Nanobody design against Brevibacterium DNA gyrase subunit A

Target, DNA gyrase subunit A (possibly a single domain): MKTPGKKQPTASDAQQEETNLIGRIALLEALCTGLDRRREVLEVLEAAEDPDIALERLQDKLDLEPEGARAVLDMQLLRLTTTERDKTAAELAEAHVRLRKVRQESME

Starting nanobody, numbered sequentially along the chain: QVQLVESGGALVQPGGSLRLSCAASGFINGVYLSRWYRQAPGKEREWVAGMNYVKGTKSYEDSVKGRFTISRDDARNTVYLQMNSLKPEDTAVYYCNVVDPGNYWGQGTQVTVSS

Here is the predicted structure of the unmutated complex.
Amino acid sequence: MKTPGKKQPTASDAQQEETNLIGRIALLEALCTGLDRRREVLEVLEAAEDPDIALERLQDKLDLEPEGARAVLDMQLLRLTTTERDKTAAELAEAHVRLRKVRQESME
Amino acid sequence: QVQLVESGGALVQPGGSLRLSCAASGFINGVYLSRWYRQAPGKEREWVAGMNYVKGTKSYEDSVKGRFTISRDDARNTVYLQMNSLKPEDTAVYYCNVVDPGNYWGQGTQVTVSS
């Protein structure tokens, strides 16, 4: 038997990568929102008695799902630097480009 | 290899309006975010408005909601910020930011709101 041609993604591989990308995008979307609106995030945190109240208020204020609001609440403060904010936005855009490619490849 | 050029900044009286433009050169394929930031003298640069092209959503910093509108013209590869009911505290250099896989910034345009 000839050496098989190498590594083409199967439909199952593509579906798994799509699922992983959707989850990553949701997280990055929430982080970008929190980073862009960081003054509002800090106001919510400073006014809240505890993290559970902060979590609920972040969801409402920023229109975030619970997991996204938790990501914003738990993110490292280093993400607030200009370089890290730019990186997070770029990662989100890159993940969307990759998702589009994965979907196109699975249809072909 | 996108270059961004902001324009439309001017001296305007309180209550006035301006429209800022951010023209992108080169081919932008897959633009994901467009955002406007501003920086007043001696202050930190702050986010003002954003547009997420994938979700089709627009968002605004609380102090500009109802007064500022972000929009785009895909045919001209240009992002706009319509600023109405301008106040002295809106005085700043306004920066355009565009995100595709790259992350691009313009050089800024000065907006001054003063009598």

All structures and binding effects here are computed, and only experiments could confirm them.

1. What does G30E + V99P + D100T do to the starting nanobody? Predicted binding is weaker, and the set is dropped. Originally, G30 in CDR1 grazes target R100, while in CDR3 V99 rests against target A89 and D100 brushes target A93. The variant cannot be placed reliably. Proline may restrict the loop's backbone, but no single mutation can be blamed.

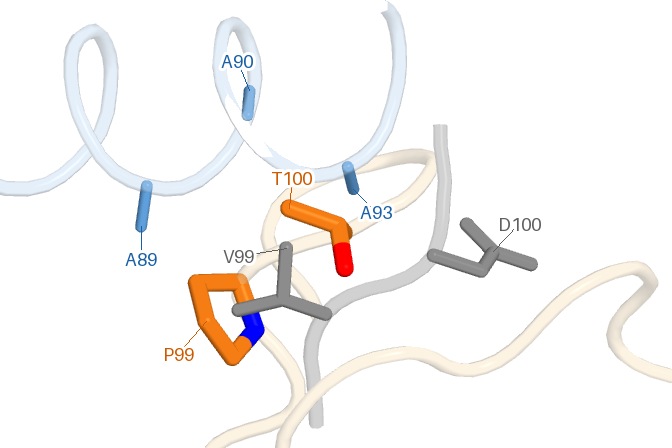
V99P and D100T near target A89, A90 and A93, with the variant laid onto the earlier pose; old side chains are gray, new ones orange and target residues blue. In every panel, a dashed line is a polar contact in that particular model; the text goes by what most predictions agree on, which may be fewer bonds.

2. How does N103V in CDR3 fare alone? It is computed to be unfavorable, so the starting design stays. N103 lies against target D86 and hydrogen-bonds to its backbone. Valine's side chain cannot make that bond, and its branching may fit poorly here, which could explain why the variant has no dependable pose.

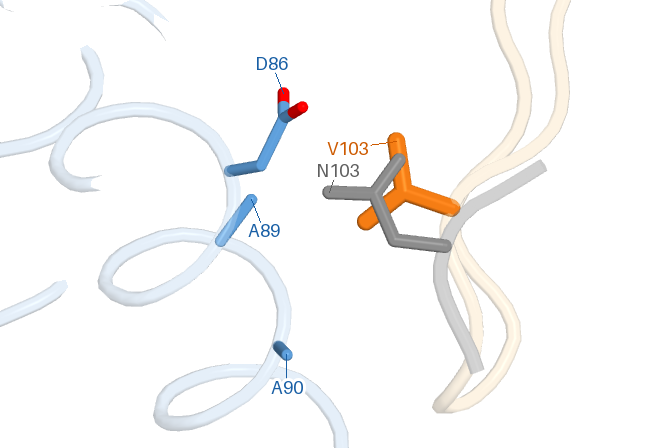
N103V with target D86, A89 and A90.

3. What follows from N29S + Y53F + P101D? Predicted binding is stronger, and this becomes the best design so far. Binder positions 29 (CDR1) and 53 (CDR2) make no lasting contact before or after. In CDR3, P101 sat against target V97, whereas D101 only skims A93, V97 and R100. Binder V99 gains packing with target A93, and binder D100 forms a salt bridge with target R100. Binder Y32, V54 and K55 lose packing with target A93, H96 and E29, respectively. Removing proline may let CDR3 settle differently, though the three mutations are not tested separately.

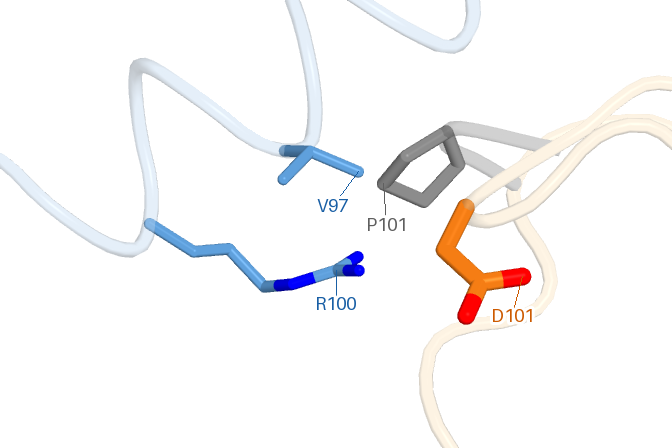
P101D with target V97 and R100, the old binder laid onto the new pose.

4. Where does T57E + D101R lead? It is predicted to destabilize the complex greatly and is set aside. T57 in CDR2 has no persistent contact, and D101 sits lightly against target A93, V97 and R100. The variant's placement is uncertain. Arginine at 101 would bring positive charge toward target R100, a plausible source of repulsion, but T57E may also contribute.

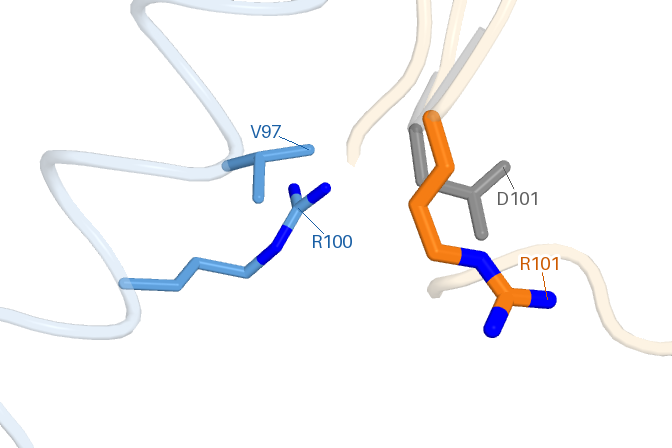
D101R with target V97 and R100.

5. What is the effect of S59Y + D100T + G102L? Predicted binding is far weaker, and none is kept. Beforehand, S59 in CDR2 brushes target R37, D100 pairs with target R100, and G102 in CDR3 grazes target A93. No trustworthy pose emerges afterward. Crowding by tyrosine or leucine is possible, and threonine gives up the charge pair, but these effects cannot be separated.

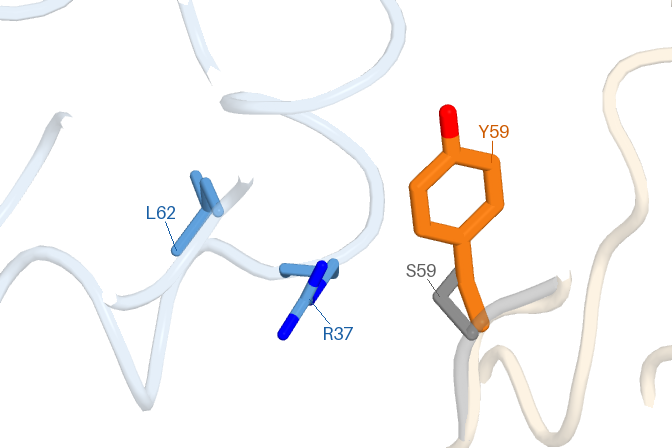
S59Y with target R37 and L62, the variant laid onto the earlier pose.

6. What about D100A by itself? The mutation is computed to be favorable and is carried forward. The salt bridge to target R100 disappears, leaving alanine in light contact with target A93 and V97. That bridge is evidently dispensable in the model. A small nonpolar group may suit this patch of helix better than a carboxylate, which is costly to strip of water.

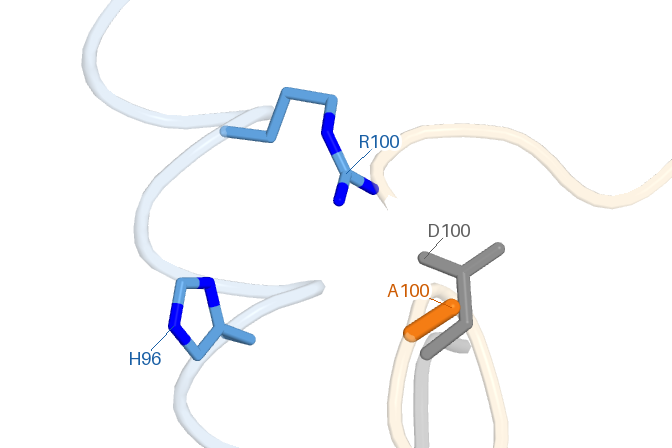
D100A with target H96 and R100.

7. How does the complex respond to S59G in CDR2? Predicted binding is weaker, so serine stays. Its faint contact with target R37 vanishes with glycine. So small a contact hardly explains the result, and added backbone flexibility may play a part.

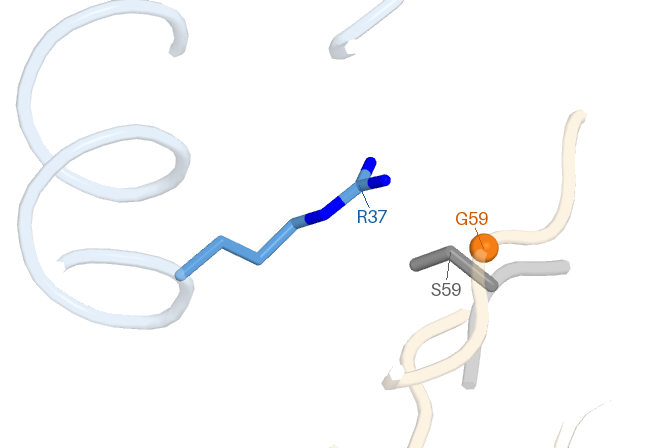
S59G with target R37.

8. What does V99I do in CDR3? It is predicted to stabilize the complex and joins the best design so far. Valine at this stage lies against target L92 and A93, and isoleucine keeps both while reaching A89. One extra carbon appears to cover this nonpolar helix face more fully, with the branching near the backbone preserved.

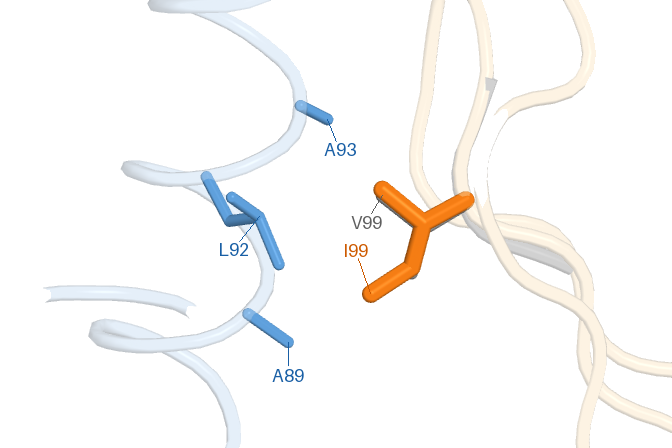
V99I with target A89, L92 and A93.

9. How does K55Y in CDR2 compare? It is computed to be unfavorable and is not retained. In the best design so far, K55 forms a salt bridge with target E29, whereas tyrosine finds no regular partner. A flexible, positive side chain seems better suited to this acidic site than a neutral ring.

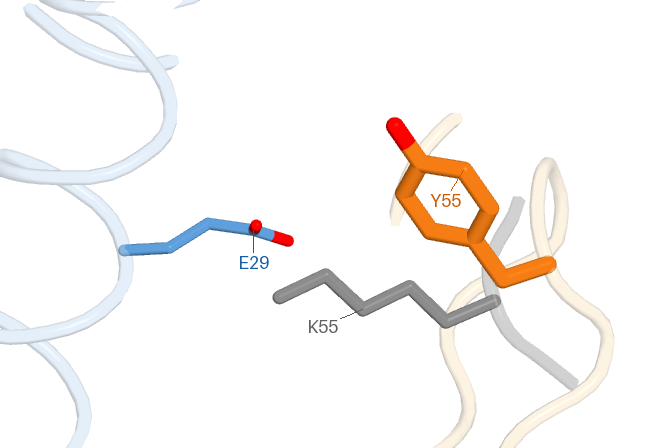
K55Y with target E29.

10. What comes of L33Y + I99F + D101L? Predicted binding is much weaker, and the set is discarded. L33 in CDR1 skims target E29 and L92, I99 covers target A89, L92 and A93, and D101 grazes target V97 and R100. The variant has no reliable placement. Two new rings might overcrowd the surface around L92, although the loss of charge at 101 could matter too.

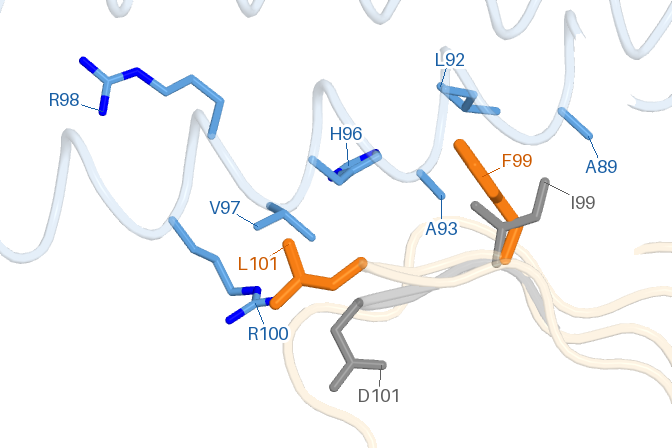
I99F and D101L with target A89, L92, A93, H96, V97, R98 and R100, the variant laid onto the earlier pose.

11. And Y32Q + R35I + I99L? Together they are computed to be strongly unfavorable, leaving the best design so far unchanged. In CDR1, Y32 lies against target I25, E29, L92 and H96 and hydrogen-bonds to E29, while R35 forms a salt bridge with target D36. I99 sits on the target's A89, L92 and A93. The variant's pose is unresolved. It removes a ring and a charge and reshapes a nonpolar contact, any of which could be responsible.

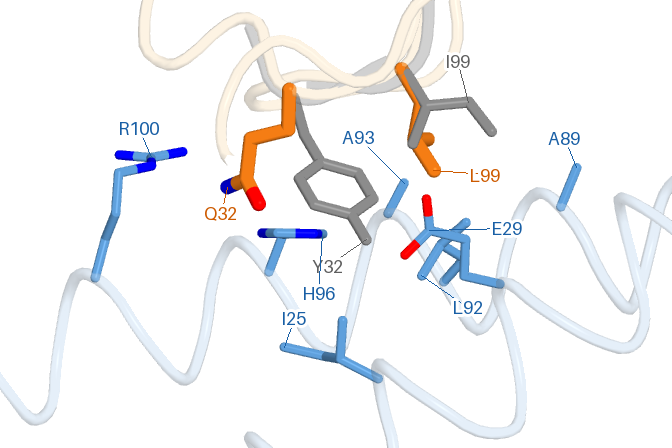
Y32Q and I99L with target I25, E29, A89, L92, A93, H96 and R100, the variant laid onto the earlier pose.

12. What happens with R35Y alone? Predicted binding is far weaker, so arginine remains. Tyrosine cannot reproduce the salt bridge to target D36, and the binder no longer docks convincingly. This single mutation suggests that the charge pair anchors the interface, consistent with the previous trial, where isoleucine also removes it.

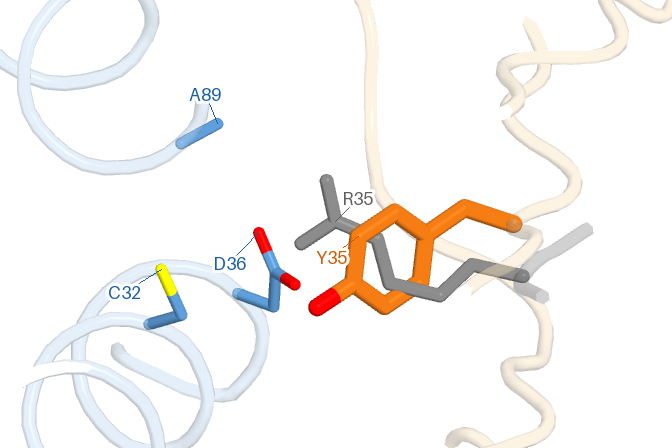
R35Y with target C32, D36 and A89.

13. What does Y32E + L33R in CDR1 bring? The pair is predicted to destabilize the complex severely and is rejected. R33 turns a faint leucine contact into a salt bridge with target E29, but E32 trades tyrosine's broad packing and hydrogen bond for a negative charge beside that same glutamate. The pose shifts. Binder E44 pairs with target R85, binder N52 moves its hydrogen bond from target E29 to D63, and I99 leaves target A89. The new salt bridges apparently cannot compensate for the disrupted fit.

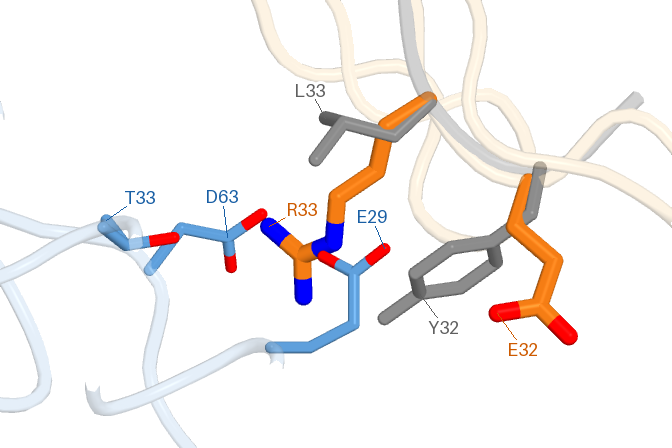
Y32E and L33R with target E29, T33 and D63, the old binder laid onto the new pose.

14. How does N103W in CDR3 turn out? Predicted binding is essentially unchanged, and asparagine is kept. By now N103 only brushes target D86, A89, A90 and A93. Tryptophan presses more firmly against the first three, but binder I99 loses its packing with A89, so gain and loss may cancel. Given the earlier valine result, shape may matter here more than nonpolar character.

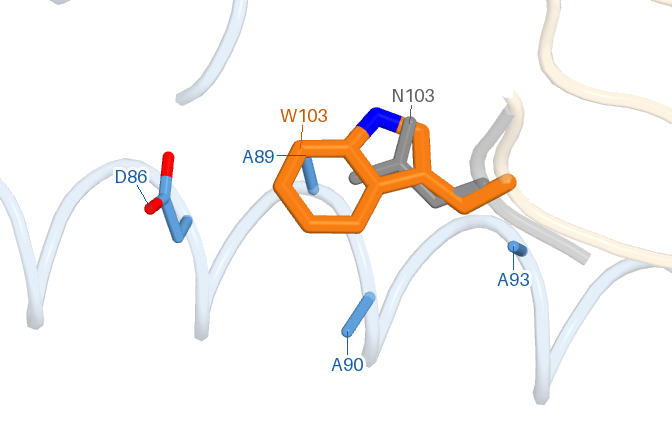
N103W with target D86, A89, A90 and A93.

15. What results from N52L in CDR2? It is computed to be highly unfavorable and is dropped. Asparagine hydrogen-bonds to target E29, whereas leucine merely rests against it, and binder Y32 also loses packing with target L92. Despite its similar size, leucine probably shields the carboxylate from water without offering a polar partner.

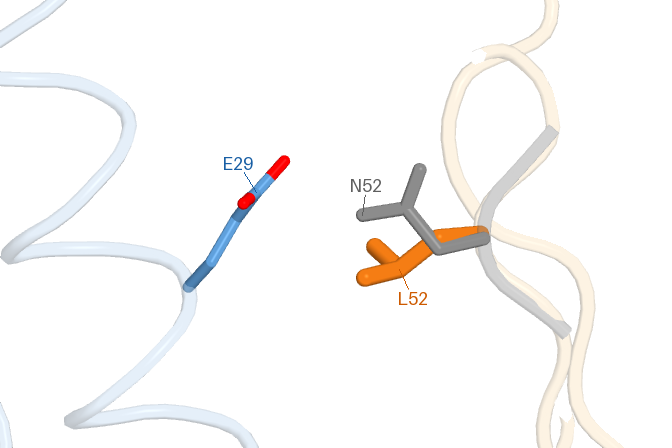
N52L with target E29.

16. What is the outcome of Y32S + A100V? Predicted binding is weaker, and neither is adopted. Of tyrosine's partners, serine retains only target H96. Valine at 100 grazes just target A93, where alanine also reached H96 and V97. Binder N103 gains packing with target A89, while framework Y37 loses packing with target D36. Losing the ring is a likely cost, though valine's share is unknown.

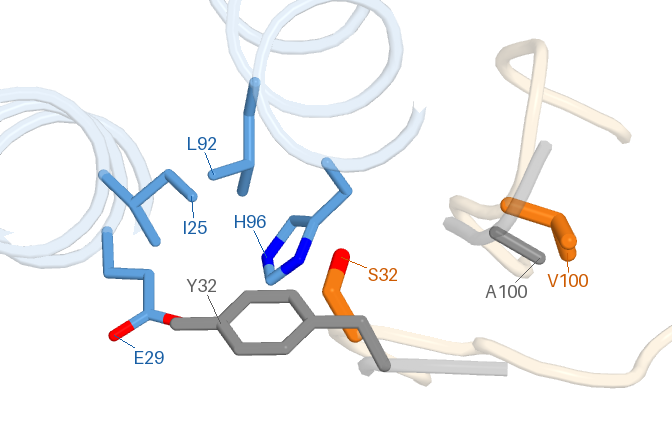
Y32S and A100V with target I25, E29, L92 and H96.

17. What does G30K + G102A change? The pair is predicted to stabilize the complex and is kept. Position 30 in CDR1 still only grazes target R100, as 102 in CDR3 does target A93. Binder Y32 switches its hydrogen bond from target E29 to R100 and leaves L92, while N103 settles against target A89. Replacing two glycines may steady the loops, but the direct contacts do not explain the gain, and neither mutation can be credited alone.

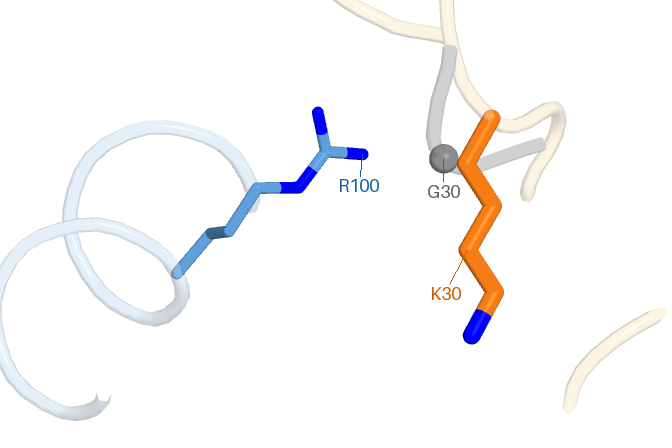
G30K with target R100.

The best design overall carries N29S + G30K + Y53F + V99I + D100A + P101D + G102A. Its modelled interface is confident, and its predicted binding is far stronger than the starting nanobody's.

Final sequence: QVQLVESGGALVQPGGSLRLSCAASGFISKVYLSRWYRQAPGKEREWVAGMNFVKGTKSYEDSVKGRFTISRDDARNTVYLQMNSLKPEDTAVYYCNVIADANYWGQGTQVTVSS

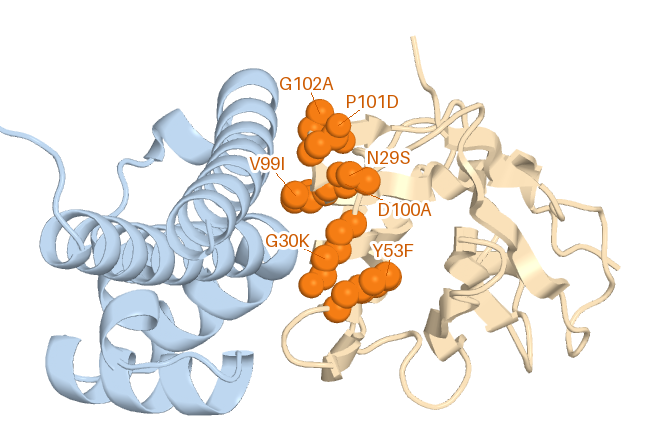
The final complex, with the target pale blue, the binder pale orange and side chains that differ from the start as orange spheres.

Against this helical surface, the predictions favor a charged anchor alongside compact nonpolar packing. Binder R35 pairs with target D36, and framework Y37 adds a hydrogen bond there. Framework W47 lies against target D36 and R37, and E46 pairs with target R39, though these three framework positions are never varied. In CDR3, isoleucine is preferred to valine at 99 for covering target A89, L92 and A93, and alanine to aspartate at 100. Position 103 accepts asparagine or tryptophan.

The predictions also favor keeping binder Y32, which finishes against target H96 and hydrogen-bonded to R100, although it is only ever replaced alongside other mutations. Near target E29, where binder L33 rests, polar N52 and positive K55 outperform their tested replacements, even though neither is among the final model's main contacts.

The calculations argue against removing the charge at binder position 35, placing leucine at 52 or tyrosine at 55, and using glycine at 59 or valine at 103. Combinations that add bulk around CDR3, or put arginine at 101 near target R100, also fare poorly. An extra salt bridge alone does not guarantee stronger predicted binding.